Student: The target is a TlpA family protein disulfide reductase from Bacteria, possibly a single domain of it: MLLCAVLVSGWSGVSLAQPPVGGTLPEFTLSAPKDGGEKSYLGLSWLNRSFRIPELKAQVVIVEIFSMYCPYCQAEAPKVNQLYGMIEGNPVLKGKIKILGIGVGNSPYEVGVFKKKYNIPFPLFPDGDFRIHKLMGEVRTPYFIGVKIGSDGSHSVFYSKLGAFDSADSFLKSVIRLSGLQ
The starting design is a 93-residue minibinder: ESAEEYRKEFEEAGLKYIPAPSSSGSGLIAITDDGTAVAPSPLLHASAPSDPEGRKRELADFEASLKKALRKAGIKDFEIDTSNPYQFKVRIR

Backbone model:
């Protein structure tokens, strides 16, 4: 009987929504980066073959949903790099706020080309089959999600918006304010 | 400069490119060794319409532009699979 209820809740014909502010991320795993520097950045050990974003050793994770073929994502890349540099250059924020990107419809190779082309210093992950894209409500790109991770492993979304942010400085201030850091 | 750099990187991996509709971003479409090409749809872009009718018009316009670009590139015998609204597949003969 409970399995029949699970099959009925398989109303997977109902469109998934983007993660709402106050909600949680959908359930999915990412493959651990092969690069040792990126593993260290994410706080992953050699034992981690995969991870969920709420498992990361951070207080805040900023997630960019992007596509290498999207001109708005290409234009946004320098500002996201600037944001990364501001975080890593601030001893109070470093290690507390981490950034990653998910390339919807992009293969591991395509993600690598984008990372190299725009000198992206944070980890990028493929979503070549649009699986994560579907779970995220089929958002347009670039889409930014801010996730707060509690010390008990709980998490909540504090930012969920389509489109470019205005400046790295103003966005970082918003992230700090909305997440409750400091 | 980004289009030329993408072309070089993908060509080193053995992929071929053709001009794409201007709305596709980089202006290039990747062709795999088996003759299948992937044409990313503008529906992923932030500027894309969110309403069903607007999405339908956008996809129809994109398909028409893609066909025009393929023919301009000298590709006359092709099929376009539109079943994925975010990424069309083009089979080239």
């Amino acid at each position: 009987m409970l399995l029949c209820a699970v099959l009925v809740s398989g109303w997977s014909g109902v469109s998934l929504a983007q993660p709402p502010v106050g909600g949680t991320l959908p359930e999915f795993t990412l493959s651990a980066p092969k690069d040792g520097g990126e593993k260290s950045y994410l706080g992953l050990s050699w034992l981690n073959r995969s991870f969920r974003i709420p498992e990361l050793k951070a207080q805040v994770v900023i997630v960019e949903i992007f596509s290498m073929y999207c001109p708005y994502c290409q234009a946004e890349a320098p500002k996201v790099n600037q944001l990364y540099g501001m975080i890593e250059g601030n001893p109070v924020l470093k290690g507390k706020i981490k950034i990653l990107g998910i390339g919807v419809g992009n293969s591991p190779y395509e993600v690598g080309v984008f990372k190299k082309k725009y000198n992206i210093p944070f980890p990028l992950f493929p979503d070549g089959d649009f699986r994560i894209h579907k779970l995220m409500g089929e958002v347009r790109t670039p889409y930014f999600i801010g996730v707060k991770i509690g010390s008990d492993g709980s998490h909540s979304v504090f930012y969920s918006k389509l489109g470019a942010f205005d400046s790295a400085d103003s966005f970082l201030k918003s992230v700090i304010r909305l997440s409750g850091l400091q | 400069e980004s289009a030329e750099e993408y072309r070089k990187e993908f060509e080193e991996a053995g992929l071929k490119y053709i001009p794409a509709p201007s709305s596709s971003g980089s202006g290039l479409i990747a062709i795999t060794d088996d003759g299948t090409a992937v044409a990313p749809s503008p529906l992923l872009h932030a500027s894309a319409p969110s309403d069903p009718e607007g999405r339908k018009r956008e996809l129809a316009d994109f398909e028409a532009s893609l066909k025009k670009a393929l023919r301009k590139a000298g590709i006359k015998d092709f099929e376009i699979d539109t079943s994925n609204p975010y990424q069309f597949k083009v089979r080239i003969r």
Where does the binder sit?

Tutor: On a surface around the target's Cys70-Pro71-Tyr72-Cys73, the CXXC motif typical of thioredoxin-like proteins. The binder's first helix lies near target Met68, Tyr109, Val113 and Lys117. Its loop from Leu44 to Ala48 runs along target Tyr72, Arg140 and Thr141, while Tyr86 and Gln87 reach target Phe130, Glu138 and Gly105. Every structure here, and every gain, loss or tie in binding, is a computational estimate, not a measurement. Whether any design really binds is unknown. Substitutions are carried forward only when a trial is predicted to improve on the working design.

Student: Trial 1 is Glu1Ala/His45Arg/Ala46Pro. Should that variant be considered a downgrade from the working design, or an upgrade?

Tutor: A downgrade, by prediction, so the working design stays. His45 rests against target Cys70, Pro71 and Tyr72; Arg45 keeps only Tyr72. Ala46 has backbone hydrogen bonds to target Arg140 and Thr141, and Pro46 loses the one to Thr141. Proline has no backbone N–H, which may contribute. Residue 1 touches nothing steadily in either version.

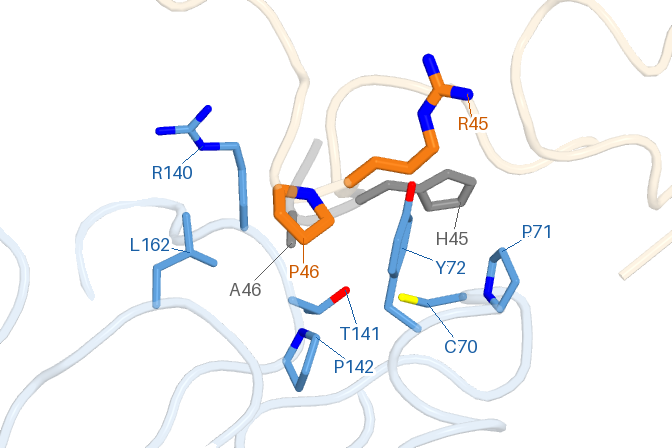
Ala46Pro and His45Arg, with the old side chains in gray, the new ones in orange, and target residues Cys70, Pro71, Tyr72, Arg140, Thr141, Pro142 and Leu162 in blue. Each close-up shows one of several predicted models, with close polar atoms joined by dashes; some don't hold up in repeat predictions, and the text doesn't count them.

Student: Trial 2 is Glu5Ile/Ser47Thr/Tyr86Asp. How does it change binding to the target?

Tutor: It is predicted to erode it, and the working design is unchanged. Tyr86 packs against target Phe130, His133 and Glu138 and hydrogen-bonds to Glu138. Asp86 keeps only Phe130 and places a negative charge near that glutamate. Ile5 also gives up Glu5's salt bridge with target Lys117, while Thr47 keeps Ser47's contacts with target Tyr72. Lost aromatic packing at 86 is a likely factor, though the trial doesn't isolate it.

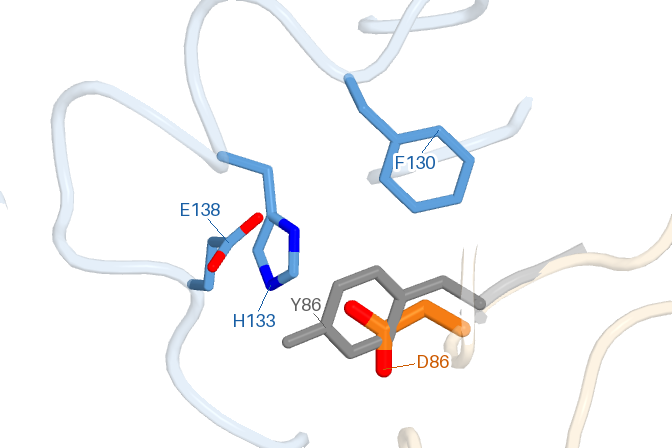
Tyr86Asp beside target residues Phe130, His133 and Glu138.

Student: Trial 3 is Tyr6Phe/Glu9Asp/Ala48Leu. A colleague thinks this variant binds the target more poorly than the working design. Is that true?

Tutor: The prediction agrees with your colleague, and by a large margin; nothing is carried forward. Phe6 still meets target Met68 and Lys117 but loses Val113. Asp9 drops the backbone hydrogen bond to target Tyr109 and shifts its salt bridge from Lys116 to Lys117. Leu48 retains Ala48's backbone bond to target Arg140. These modest changes don't fully explain so large a drop.

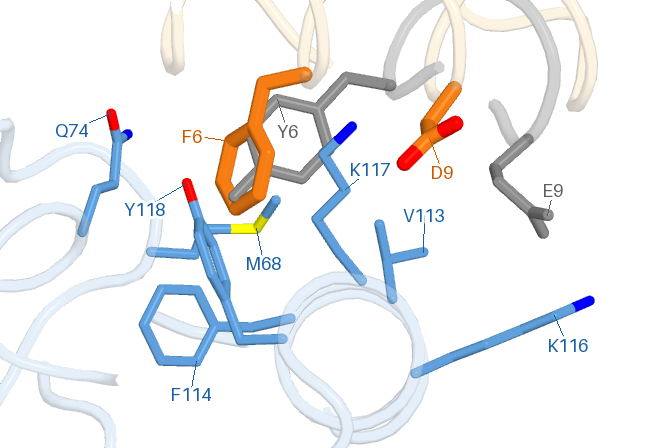
Tyr6Phe and Glu9Asp near target residues Met68, Gln74, Val113, Phe114, Lys116, Lys117 and Tyr118.

Student: Trial 4 is Tyr6Asn/Leu44Tyr/Gln87Arg. How does its affinity for the target compare with the working design's?

Tutor: It is predicted to fall far short, so the working design holds. Asn6 swaps Tyr6's packing on target Met68, Val113 and Lys117 for a hydrogen bond to Gln74. Leu44 fills a greasy spot by target Val104, Phe130 and His133; Tyr44 leaves it for Ser67. Arg87 keeps Gln87's contacts with target Gly105 and Phe130 and adds a salt bridge with Glu110. The lost packing at 6 and 44 probably outweighs that gain.

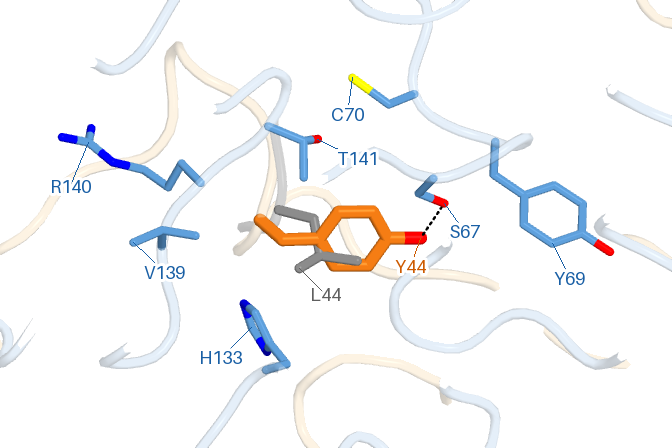
Leu44Tyr, with target residues Ser67, Tyr69, Cys70, His133, Val139, Arg140 and Thr141.

Student: Trial 5 is His45Glu/Ser50Trp/Asn84Leu. In what direction, if any, does it move binding?

Tutor: Downward, and far, according to the prediction. The working design keeps His45 against target Cys70, Pro71 and Tyr72, with Ser50 and Asn84 only grazing Arg140 and Phe130. The variant has no reliably predicted bound arrangement, so there are no new contacts to read, and the result can't be pinned on any one substitution.

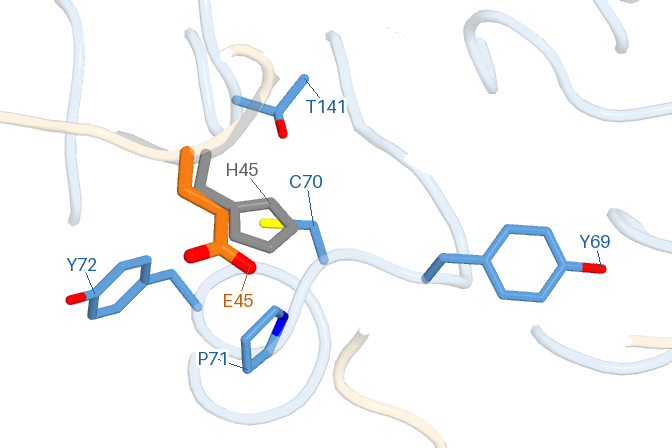
His45Glu, with target residues Tyr69, Cys70, Pro71, Tyr72 and Thr141.

Student: Trial 6 is Tyr6Val/Leu44His/His45Tyr. Is this an upgrade, a downgrade or a lateral move?

Tutor: A downgrade in the predictions, and the working design remains. Tyr45 does well locally: it keeps His45's three neighbors and adds target Tyr69, including a hydrogen bond to its backbone. But Val6 has no steady contact, and His44 trades target Val104, Phe130 and His133 for Ser67 and Thr141. Valine is probably too small to replace Tyr6's reach.

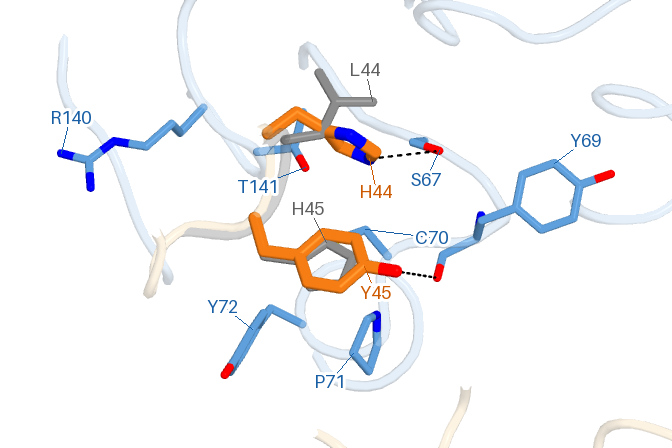
Leu44His and His45Tyr, with target residues Ser67, Tyr69, Cys70, Pro71, Tyr72, Arg140 and Thr141.

Student: Trial 7 is Leu44Pro/His45Ser/Ala46Ser. What does this do to binding, briefly?

Tutor: It is expected to weaken it greatly, so these substitutions are dropped. All three sit in the loop where Leu44 and Ala46 share backbone hydrogen bonds with target Thr141. The variant's bound position is too uncertain to show which contacts survive. Proline's rigid backbone may disturb that loop, but the trial can't separate it from the two serines.

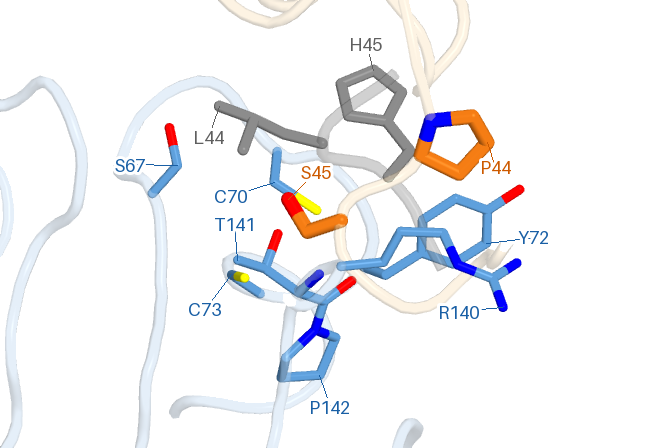
Leu44Pro and His45Ser, the variant laid onto the earlier design's pose, with target residues Ser67, Cys70, Tyr72, Cys73, Arg140, Thr141 and Pro142.

Student: Trial 8 is Glu9Thr/Phe10Gln/Tyr86Glu. Would a colleague be right to expect poorer binding than the working design gives?

Tutor: Yes, much poorer by prediction, and the working design stands. Phe10 packs on target Met68, Tyr109, Glu110 and Val113, and Glu9 forms a salt bridge with target Lys116. Gln10 is polar and Thr9 uncharged, so neither offers the same chemistry. Glu86 lacks the aromatic ring that Tyr86 lays on target Phe130 and His133. With no dependable model of the variant bound, their shares stay unknown.

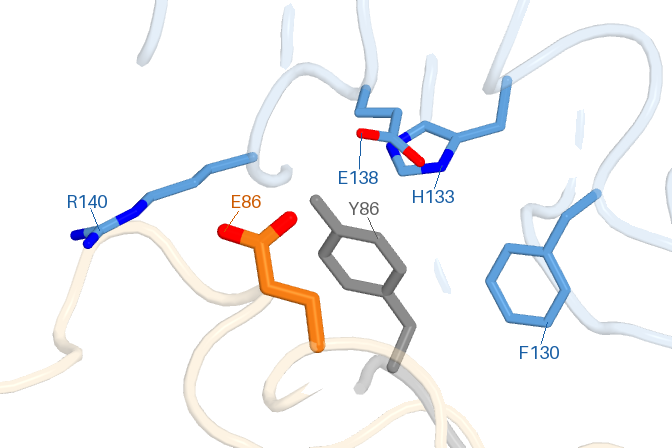
Tyr86Glu, with target residues Phe130, His133, Glu138 and Arg140.

Student: Trial 9 is Pro40Asp/Ala46Ser/Ala48Ser. How does this variant compare with the working design in affinity?

Tutor: It is predicted to fall short, leaving the working design as it was. Ser46 loses the backbone hydrogen bond to target Arg140 but keeps Thr141 and Leu162. Ser48 holds its own backbone bond to Arg140 and packs there too. Asp40 stays on target Tyr69 and adds a hydrogen bond to Ser67. On contacts alone this looks nearly even, so they don't explain the decline.

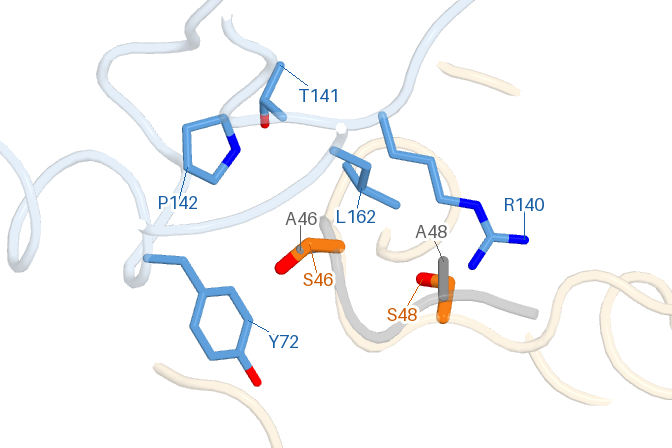
Ala46Ser and Ala48Ser, with target residues Tyr72, Arg140, Thr141, Pro142 and Leu162.

Student: Trial 10 is Ala13Ser/Leu44Ala/Pro49Ala. Which way does binding move?

Tutor: Sharply downward in the predictions; none of the three is kept. Ala13 packs on target Tyr109, and Pro49 has no steady contact to lose. Ala44 is hydrophobic like leucine but much smaller, so it probably underfills the space by target Val104, Phe130 and His133. The variant's placement is unclear, so that remains an inference.

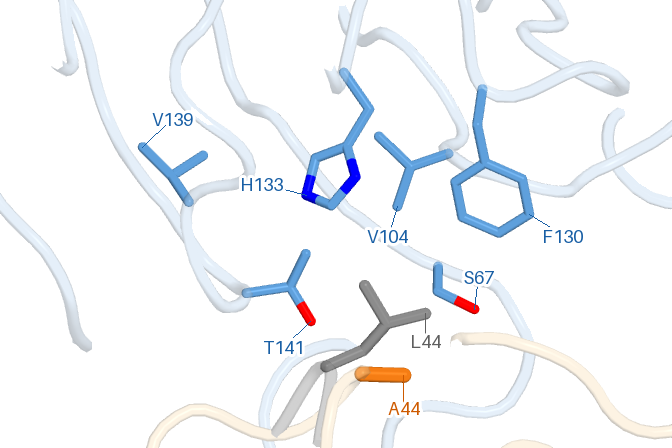
Leu44Ala, with target residues Ser67, Val104, Phe130, His133, Val139 and Thr141.

Student: Trial 11 is Ala30Leu/His45Asp/Gln87Arg. Upgrade, downgrade or lateral move?

Tutor: An upgrade, by prediction, and all three substitutions join the working design. Arg87 keeps Gln87's hydrogen bond to the backbone of target Gly105 and its packing on Phe130, and adds a salt bridge with Glu110. Asp45 still meets target Cys70 and Tyr72 but gives up Pro71. Leu30 only grazes target Tyr69 and Glu110. The added charge pairing may help, but Arg87 also appears in trial 4, which fares far worse, so it gets no sole credit.

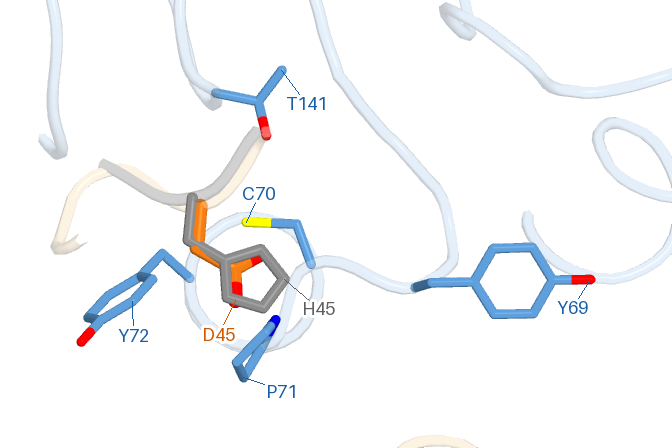
His45Asp, with target residues Tyr69, Cys70, Pro71, Tyr72 and Thr141.

Student: Trial 12 is Leu28Pro/Thr32Ser/Lys72Ser, on that new working design. How does it change binding?

Tutor: It is predicted to strengthen it, so these three are carried forward as well. Pro28 packs on target Tyr69 just as Leu28 does, and residues 32 and 72 touch nothing steadily before or after. Elsewhere, Arg87 gains a hydrogen bond to the backbone of target Gly128 and Phe10 gains Glu110, while Ser47 loses its hydrogen bond to Tyr72. The direct contacts don't show which substitution matters.

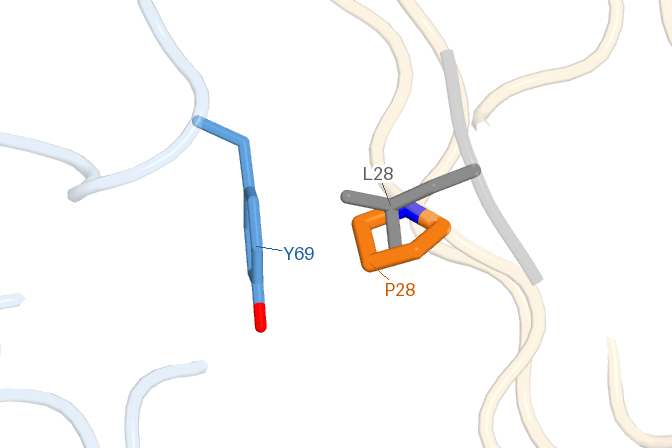
Leu28Pro beside target residue Tyr69.

Student: Trial 13 is Tyr17Phe/Ser26Ala/Phe88Tyr. Does this variant bind more poorly than the working design, as a colleague suspects?

Tutor: No, binding is predicted to be comparable, and the working design is left as it is. Residues 17 and 88 have no steady target contact in either form, and Ser26 merely brushes target Tyr69 before Ala26 lets go. Small changes away from the main contacts plausibly cost little.

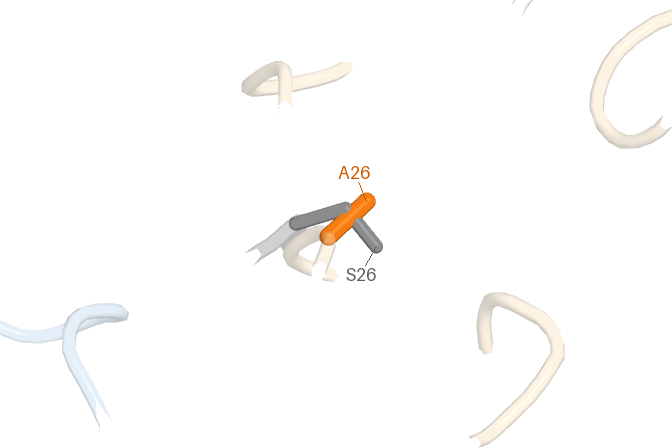
Ser26Ala, with no target residue close enough to be drawn.

Student: Trial 14 is Ser24Glu/Leu44Gln/Ser47Gln. How does its affinity compare with the working design's?

Tutor: It is predicted to be far weaker, so the working design stays. Gln44 keeps the backbone pairing with target Thr141 but swaps Leu44's packing on Val104 and His133 for a hydrogen bond to Ser67. Gln47 adds a hydrogen bond to target Tyr72, and Glu24 barely reaches Pro71. A polar side chain at 44 is the likeliest weakness, though it isn't tested alone.

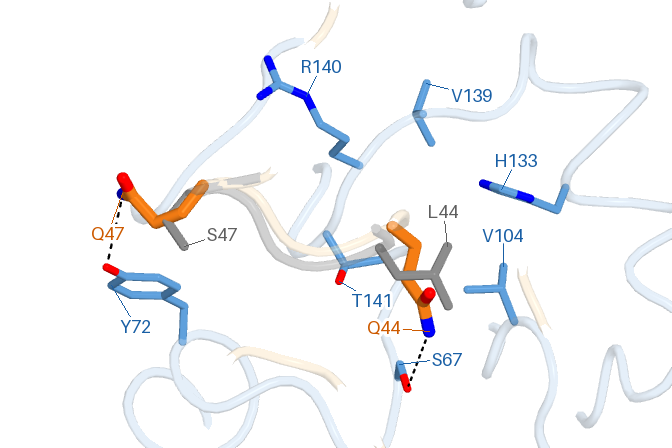
Leu44Gln and Ser47Gln, with target residues Ser67, Tyr72, Val104, His133, Val139, Arg140 and Thr141.

Student: Trial 15 is Glu9Leu/Asp45Leu/Ser50Thr. In what direction does binding go?

Tutor: Strongly downward, by prediction, with nothing carried forward. Leu9 keeps the backbone bond to target Tyr109 and the packing on Val113, but an uncharged side chain can't keep Glu9's salt bridge with Lys117. Glu5 picks one up instead. Leu45 exchanges target Pro71 for Tyr72, and Thr50 settles on Arg140. The contacts alone don't account for the size of the loss.

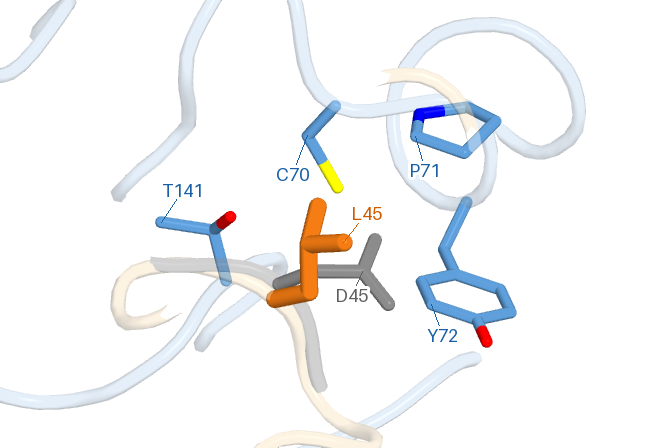
Asp45Leu, with target residues Cys70, Pro71, Tyr72 and Thr141.

Student: Trial 16 is Leu44Asn/Asp45Ala/Ala46Ser. Is it a downgrade from the working design?

Tutor: Yes, a large one in the predictions, and the working design is kept. Asn44 is polar where Leu44 packs on target Val104 and His133, and Ala45 removes the acid beside target Cys70 and Pro71. Greasy packing lost at 44 is a reasonable suspect, but the variant has no trustworthy bound model to confirm it.

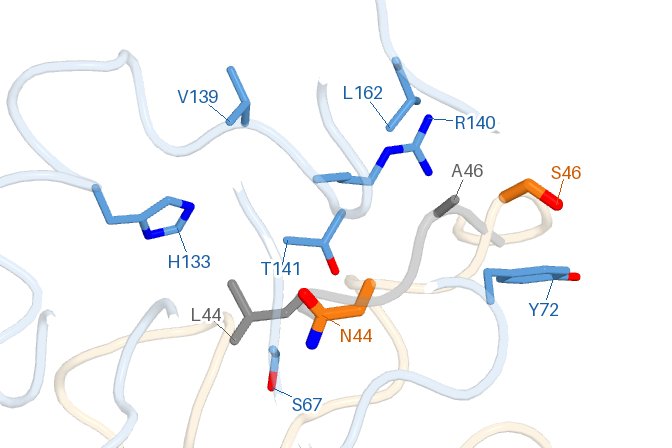
Leu44Asn and Ala46Ser, with target residues Ser67, Tyr72, His133, Val139, Arg140, Thr141 and Leu162.

Student: Trial 17 is Phe10Arg/Ala48Tyr/Tyr86Arg. What happens to binding?

Tutor: It is predicted to drop heavily, and the working design is again retained. Phe10 packs on target Met68, Tyr69, Tyr109 and Glu110, and Tyr86 on Phe130, His133 and Glu138. Arginine could pair with either glutamate, yet it lacks the aromatic ring both positions share, which may be the larger cost. Tyr48 is also far bulkier than Ala48, and no clear bound arrangement emerges to divide the blame.

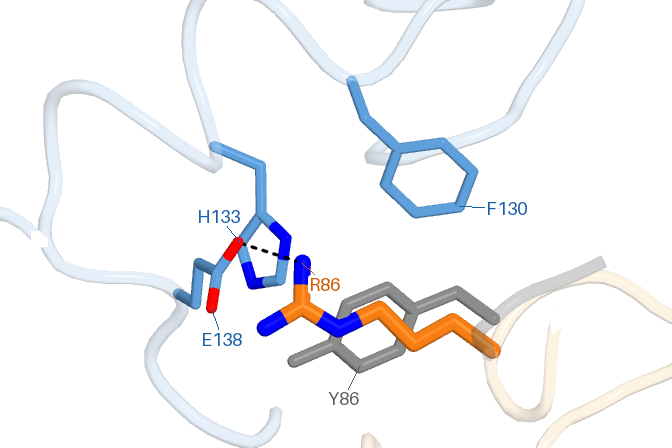
Tyr86Arg, with target residues Phe130, His133 and Glu138.

Student: Which design is the overall best, then?

Tutor: The one from trial 12, carrying the substitutions of trials 11 and 12 and predicted to bind far better than the start: ESAEEYRKEFEEAGLKYIPAPSSSGSGPILISDDGTAVAPSPLLDASAPSDPEGRKRELADFEASLKKALRSAGIKDFEIDTSNPYRFKVRIR

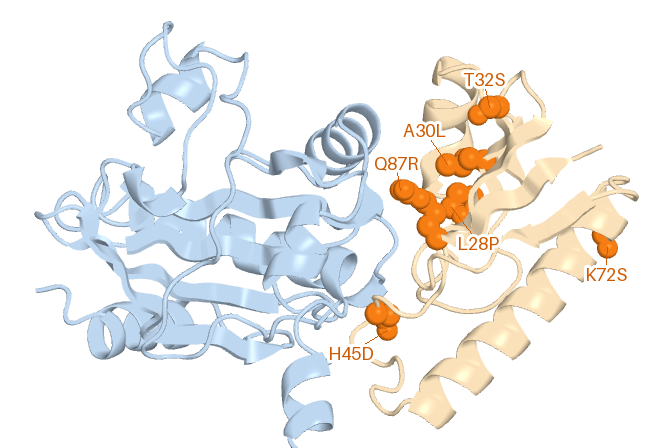
The whole final complex, target in pale blue and binder in pale orange, with the side chains that differ from the start as orange spheres.

Student: So what does this target want from a binder?

Tutor: The predictions favor a greasy, medium-sized leucine at 44, against target Val104 and His133: tyrosine, histidine, proline, alanine, glutamine and asparagine all appear only in losing trials. They favor aromatic residues at 6, 10 and 86. Tyr6 seems to need its hydroxyl as well as its ring, since phenylalanine also sits in a losing trial; in the final model it hydrogen-bonds to target Gln74 and the backbone of Met68. Glu9 suits the target's lysines, and aspartate, threonine and leucine there all accompany losses.

Small residues look safest at 46 and 48, where the backbone meets target Arg140 and Thr141, though even serine at either position comes only with losses. At 45, aspartate is in a winning trial, while arginine, glutamate, tyrosine, serine, leucine and alanine are not. Arg87 looks useful for reaching the backbones of target Gly105 and Gly128, but it can't rescue poor partners. What to avoid, then, is polar or undersized side chains at 44, non-aromatic ones at 6, 10 and 86, and proline at 46. Because substitutions always come in threes, each of these remains a well-supported suspicion, not an isolated effect.